The target is dynein light chain.

Target sequence: MADKSELNINSNDKVVVKSVDMADEQQEVAIQLAQTSLAKFTTEKDVAANIKKEFDRKYLPNWHCIVGRSFGSYVTHETRQFIYFYVNDTAILLFKTS

Starting minibinder: VEYRSTITDFEAELFEGLTEEEIARIIEVMKRIFEDDDIEGLTLIDEDPDLDYTRYLYREGDLLAELAVLRDRDGDPHVAVVGPVPSAR

Predicted complex (target, then binder):
């Protein structure tokens, strides 16, 4: 019997999408991936690297990810390929370029 | 492929406690990087080839900001100030 308790499902996380230009299904993938990455890795750098690598794999390169407390940015991204959101106190910026 | 520019530099908590002049200086540095690829005077903190970005420290007197510069495949920069400026708060 599979033990679901080992899946890192954090139903108690507070998720707030601050700015988005992304399809709903892809947003959900980004959010769930961020939640699992934050539970798995201890540094913001490793969390960002995992998110980027998985998005490159699923949706083709070239994705960029920044993880931190909060930030401002100037970015140019492909239309429909941008999300900026919080999981609890952690901000995640994720967007695609050429 | 269509592109869109997005600016997220107006979050109140990021700039809380900074003067209007200090905020304008950070924004100006970000613009110089984004528009002109101008990293002159910035101090390299860290590089991450897996993430295709480089972190820099901007210093002007007591004002500090950590900037991440991410480069696309054409080498064009995209810039974020990362987390709060090292805060006096």
């Amino acid at each position: 019997m599979a033990d679901k308790s080992e899946l890192n499902i954090n139903s108690n996380d507070k998720v707030v999408v601050k700015s988005v230009d992304m399809a709903d299904e892809q947003q959900e993938v980004a959010i769930q991936l961020a939640q699992t990455s934050l539970a798995k890795f201890t540094t913001e750098k490793d969390v960002a690297a995992n998110i980027k690598k998985e998005f490159d794999r699923k949706y083709l390169p070239n994705w960029h990810c920044i993880v931190g407390r909060s930030f401002g940015s100037y970015v140019t991204h492909e239309t429909r390929q941008f999300i900026y959101f919080y999981v609890n106190d952690t901000a995640i910026l994720l967007f695609k370029t050429s | 492929v269509e592109y869109r520019s997005t600016i997220t530099d107006f979050e109140a908590e990021l700039f809380e406690g900074l003067t209007e002049e200090e905020i304008a200086r950070i924004i100006e540095v970000m613009k110089r990087i984004f528009e002109d690829d101008d990293i002159e005077g910035l101090t390299l903190i860290d590089e991450d080839p897996d993430l295709d970005y480089t972190r820099y420290l901007y210093r002007e007197g007591d004002l500090l900001a950590e900037l991440a510069v991410l480069r696309d495949r054409d080498g064009d920069p995209h810039v974020a100030v990362v987390g709060p400026v090292p805060s006096a708060r």

Every structure and binding outcome here comes from predictions of the interface, and none has been checked by experiment.

## Mutant 1

What happens when the binder takes Tyr3Asp in its N-terminal loop and Asp46Asn in strand 2?

Predicted binding is greatly reduced, and the starting design remains the reference. Tyr3 lies against target Thr76, His77 and Glu78, while Asp46 only grazes target Lys45. The mutant cannot be placed reliably. Losing the aromatic ring may contribute, but neither replacement is tested alone.

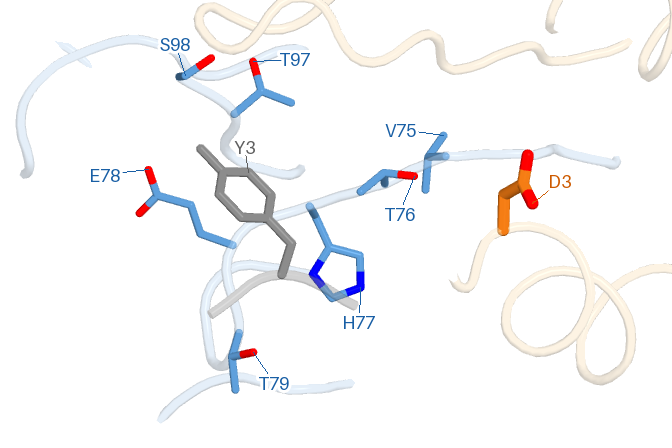
Tyr3Asp overlaid on the earlier pose near target Thr76, His77 and Glu78, with the old side chain gray, the new one orange and target residues blue. The close-ups each come from a single predicted structure, whose polar contacts are dashed; the text counts only contacts that most of the models share.

## Mutant 2

How does the binder fare with Thr8Met in strand 1?

Predicted binding is improved, making this the reference. Thr8 hydrogen-bonds to target Ser73 and touches Tyr84, whereas the nonpolar Met8 rests against target Tyr74. Binder Tyr3 also takes over from Glu2 in backbone pairing with target Thr79. The strand appears to slide by one residue, perhaps because methionine suits an aromatic neighbor.

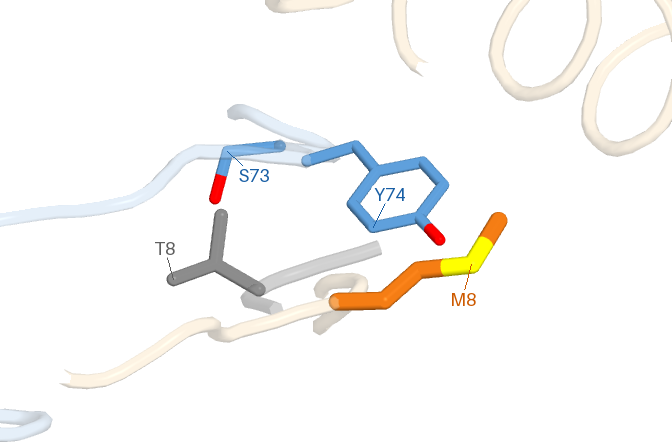
Thr8Met beside target Ser73 and Tyr74, with the old binder overlaid on the new pose.

## Mutant 3

What does Glu11Asp do in the loop after binder strand 1?

It is predicted to diminish binding sharply and is discarded. Glu11 contacts target Lys18 and Tyr84 and pairs with the Phe71 backbone; Asp11 merely brushes target Tyr86. The binder's N-terminal contacts also revert toward their starting arrangement. Since charge is preserved, shorter reach is the likely problem.

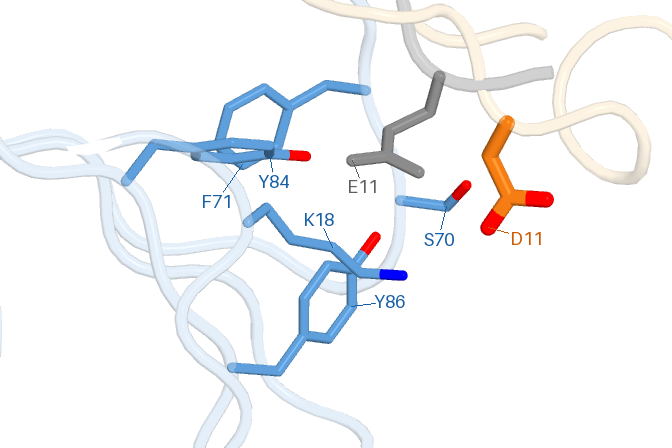
Glu11Asp near target Lys18, Phe71, Tyr84 and Tyr86.

## Mutant 4

What follows from Phe34Ala in binder helix 1?

Predicted binding is reduced, so Phe34 stays. Its ring spans target Tyr74 and Val75, while alanine reaches only Tyr74, probably leaving this hydrophobic patch less well covered.

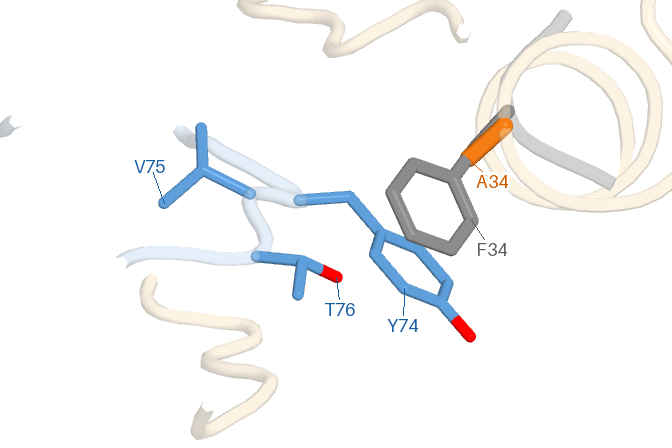
Phe34Ala opposite target Tyr74, Val75 and Thr76.

## Mutant 5

How do Asp9Gln in strand 1 and Leu51Ala in a loop affect the binder?

Together they are predicted to boost binding, and both enter the reference. Gln9 keeps the backbone pairing with target Ser73 and adds a hydrogen bond to target Ser19, plausibly through its longer reach. Leu51 touches target Lys45 and Ala49, but Ala51 retains only Lys45. Either replacement could account for the gain.

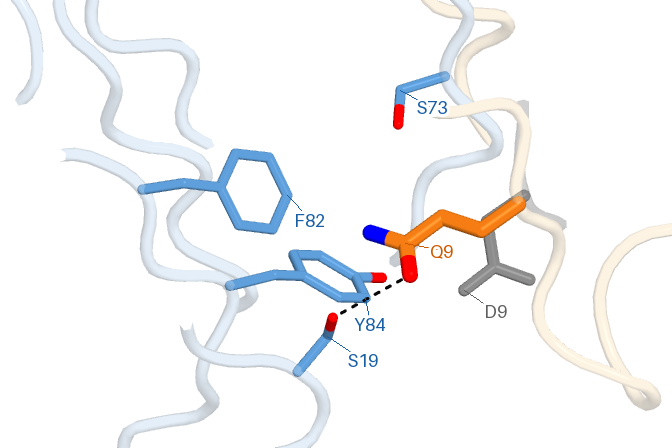
Asp9Gln among target Ser19, Ser73, Phe82 and Tyr84.

## Mutant 6

What if the binder's loop replacement Glu11Asp comes with Val81Ala in strand 5?

Predicted binding is greatly reduced, and neither is kept. Asp11 bonds to the backbone of target Phe71 but gives up the Lys18 salt bridge and Tyr84 contact. Ala81 preserves backbone pairing with target Gly72 without valine's packing. Given mutant 3, Glu11Asp may be enough to explain the loss.

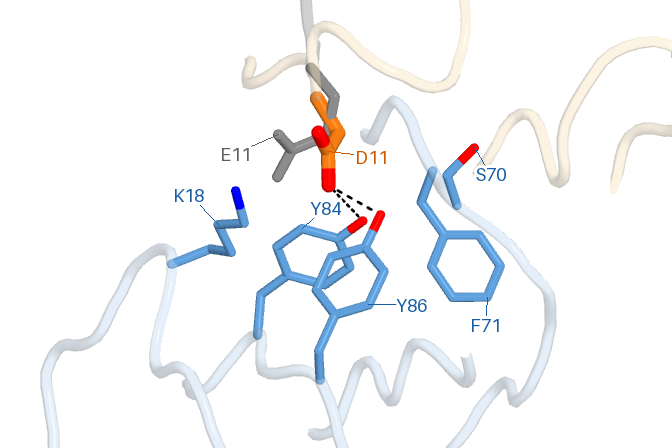
Glu11Asp with target Lys18, Phe71 and Tyr84.

## Mutant 7

What comes of combining Ile7Lys in binder strand 1 with Met30Trp in helix 1?

The pair is predicted to diminish binding severely and is dropped. In the reference, Ile7 pairs with target Val75 and leans on Phe82, while Met30 meets target Ser73. No dependable complex emerges for the mutant. A charge at a hydrophobic site or crowding by tryptophan could be responsible.

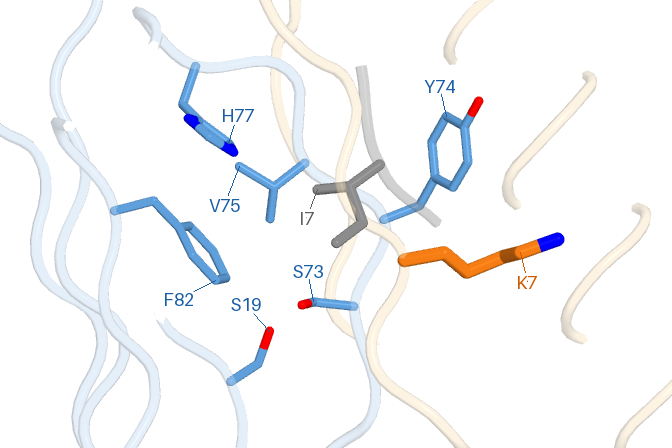
Ile7Lys near target Val75, His77 and Phe82.

## Mutant 8

How does Leu14Ala, in a binder loop, compare with the reference?

Predicted binding is strongly reduced, so leucine stays. Both side chains touch target Phe71, but with alanine the binder shifts, and its Glu2 displaces Tyr3 as the partner of target Thr79. Leucine's bulk may help seat the whole binder.

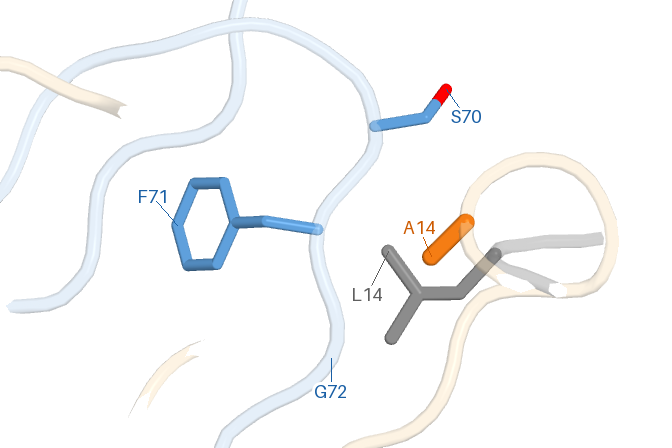
Leu14Ala beside target Ser70, Phe71 and Gly72.

## Mutant 9

What is the effect of Ile7Thr in binder strand 1?

It is predicted to diminish binding greatly and is set aside. The mutant's placement is too uncertain to assign contacts. Threonine is branched like isoleucine but smaller and more polar, so it is probably a poorer partner for target Phe82.

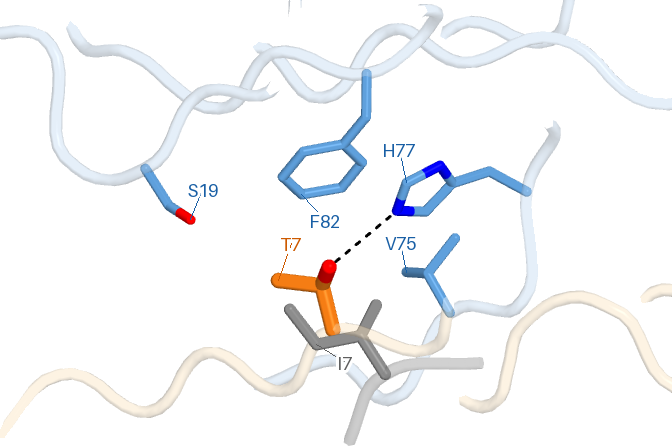
Ile7Thr near target Ser19, Val75, His77 and Phe82.

## Mutant 10

What does Asp72Glu do in binder strand 4?

Predicted binding is sharply reduced, and the reference stands. Asp72 sits against target Thr97, whereas the glutamate version finds no convincing binding position. The charge is the same, which suggests that this site accommodates extra length poorly.

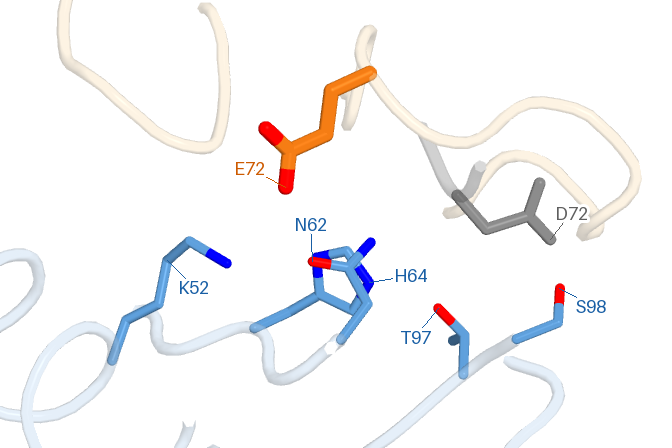
Asp72Glu overlaid on the earlier pose near target His64, Thr97 and Ser98.

## Mutant 11

How does the binder respond to Ser5Gly in strand 1 plus Val81Tyr in strand 5?

Predicted binding is greatly reduced, and both are discarded. Ser5 pairs with target His77, which Gly5 only skims. Tyr81 keeps the backbone bond to target Gly72 but loses valine's packing, and binder Gly83 loses its pairing with target Ser70. Glycine's flexibility and tyrosine's bulk could each unsettle a strand.

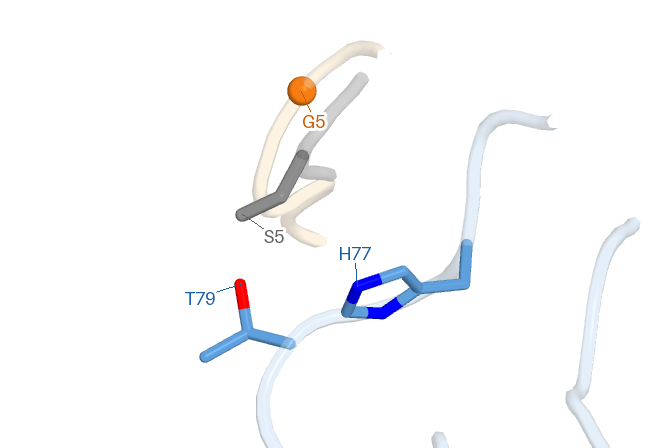
Ser5Gly beside target His77 and Thr79.

## Mutant 12

What results from Leu70Phe in binder strand 4 together with Val82Asp in strand 5?

They are predicted to diminish binding severely, so neither carries forward. Leu70 nestles against target His64, Ile66 and Phe95, and Val82 against target Phe71. With no trustworthy model of the mutant complex, crowding by the ring and burial of the acid both remain possible causes.

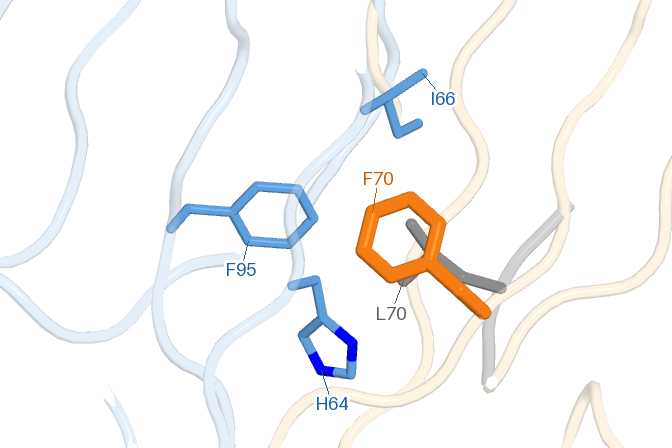
Leu70Phe overlaid on the earlier pose near target His64, Ile66 and Phe95.

## Mutant 13

What does Phe34Ala in helix 1 do now that the binder carries Gln9 and Ala51?

Predicted binding is greatly reduced, and Phe34 is retained. As in mutant 4, alanine touches target Tyr74 but misses Val75. Binder Val81 also stops packing against target Gly72. A loss in both backgrounds supports a real packing role for the ring.

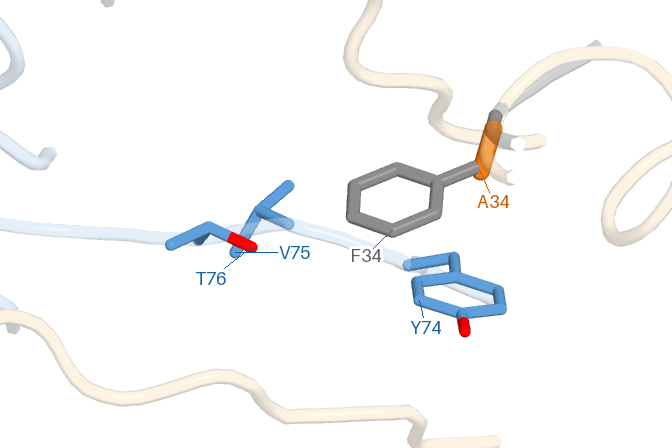
Phe34Ala facing target Tyr74, Val75 and Thr76.

## Mutant 14

How does the charge reversal Asp76Arg in binder strand 5 turn out?

It is predicted to boost binding and joins the reference. Neither side chain makes a lasting target contact. Elsewhere, binder Glu11 trades its salt bridge with target Lys18 for a hydrogen bond to target Tyr86. These contacts do not clearly explain the gain.

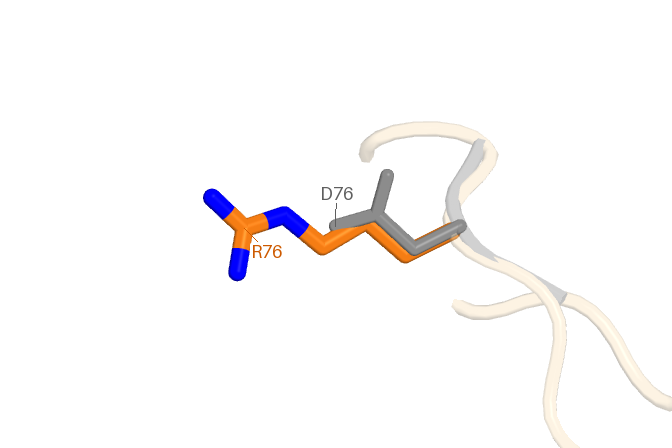
Asp76Arg, with no target residue near enough to draw.

## Mutant 15

What happens when Ile7Thr in binder strand 1 accompanies Asp74Asn in a loop?

Predicted binding is strongly reduced, and the pair is dropped. Thr7 keeps isoleucine's contacts and adds a hydrogen bond to target His77. Asn74 bonds to target Ser98, which Asp74 hardly reaches. However, binder Ser5, Phe34 and Glu35 lose interactions with target His77, Val75 and Tyr74, respectively. The new bonds apparently fail to compensate, and mutant 9 makes Ile7Thr the likelier cause.

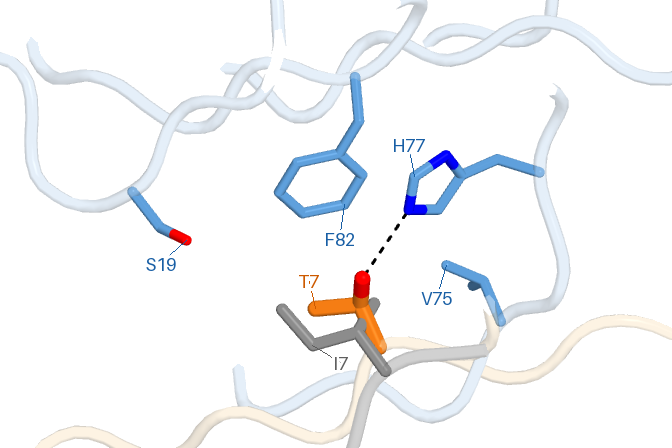
Ile7Thr alongside target Val75, His77 and Phe82.

## Mutant 16

What follows from Tyr3Glu in the binder's N-terminal loop?

Predicted binding is reduced, so tyrosine stays. Both residues make the same backbone bonds with target Thr79, leaving no local explanation. Farther away, binder Glu35 loses target Tyr74, and binder Glu11 switches from target Tyr86 back to Lys18, so the effect may be indirect.

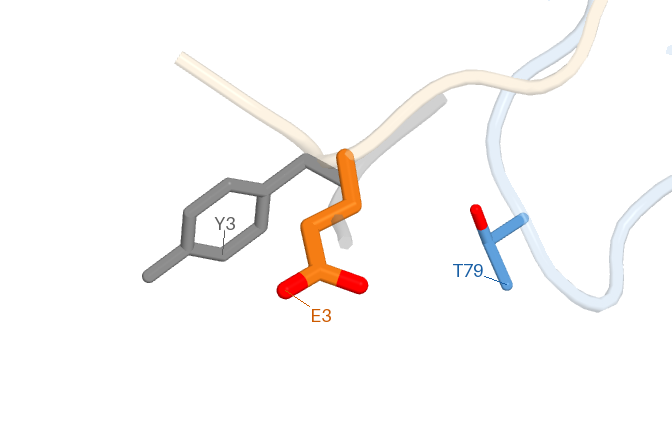
Tyr3Glu next to target Thr79.

## Mutant 17

How does Val82Ala in binder strand 5 fare?

It is predicted to diminish binding and is not kept. Val82 presses against target Phe71, while Ala82 makes only glancing contact with target Gly68, Arg69 and Ser70. Binder Glu11 and Phe15 pick up contacts with Phe71, but these seem insufficient to offset the lost packing.

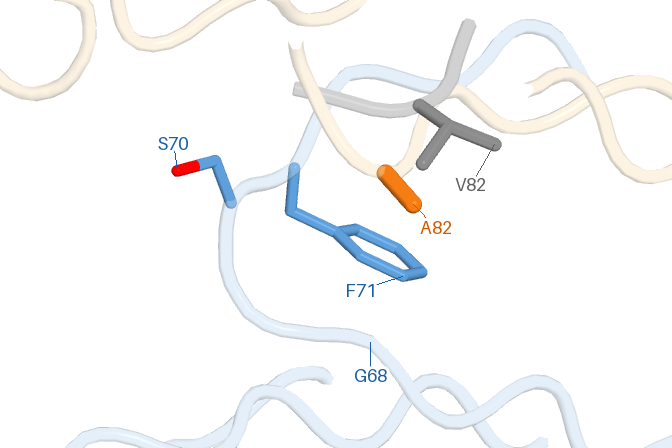
Val82Ala near target Gly68, Ser70 and Phe71.

## The design and its lessons

The best design is mutant 14, carrying Thr8Met, Asp9Gln, Leu51Ala and Asp76Arg. Its predicted binding is greatly improved over the start, and its interface is modelled with confidence.

Final sequence: VEYRSTIMQFEAELFEGLTEEEIARIIEVMKRIFEDDDIEGLTLIDEDPDADYTRYLYREGDLLAELAVLRDRDGRPHVAVVGPVPSAR

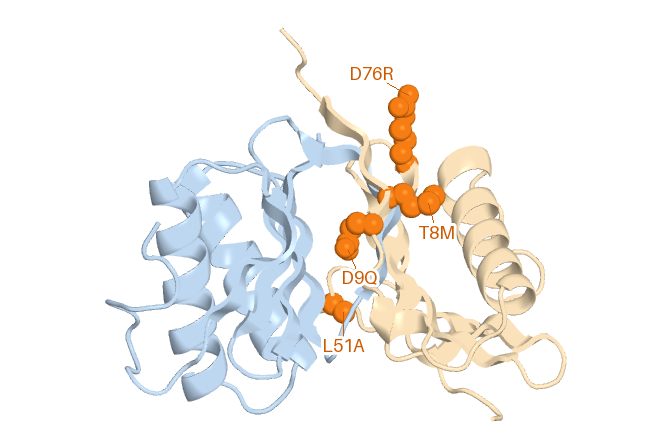
The final complex, with the target pale blue, the binder pale orange and side chains that differ from the start as orange spheres.

The predictions favor a binder that pairs backbones with the target's Ser70 to Thr79 stretch using two strands. Binder residues 3, 5, 7 and 9 pair with target Thr79, His77, Val75 and Ser73, while binder residues 79, 81 and 83 pair with target Tyr74, Gly72 and Ser70.

Around this framework, they favor substantial hydrophobic side chains on the target's aromatic rings: binder Ile7 on Phe82, Met8 and Phe34 on Tyr74, and Leu14 and Val82 on Phe71. Among the binder's acids, length matters, with glutamate preferred at 11 and aspartate at 72. Gln9 and Ala51 are supported only as a pair, and Arg76 is favored without a steady contact.

The predictions argue against trimming binder positions 14, 34 or 82 to alanine, making position 7 polar, or putting an acid at position 3. Glycine at 5, tryptophan at 30, phenylalanine at 70 and replacements of Val81 also call for caution, although each fares poorly only in a combination and is never tested alone.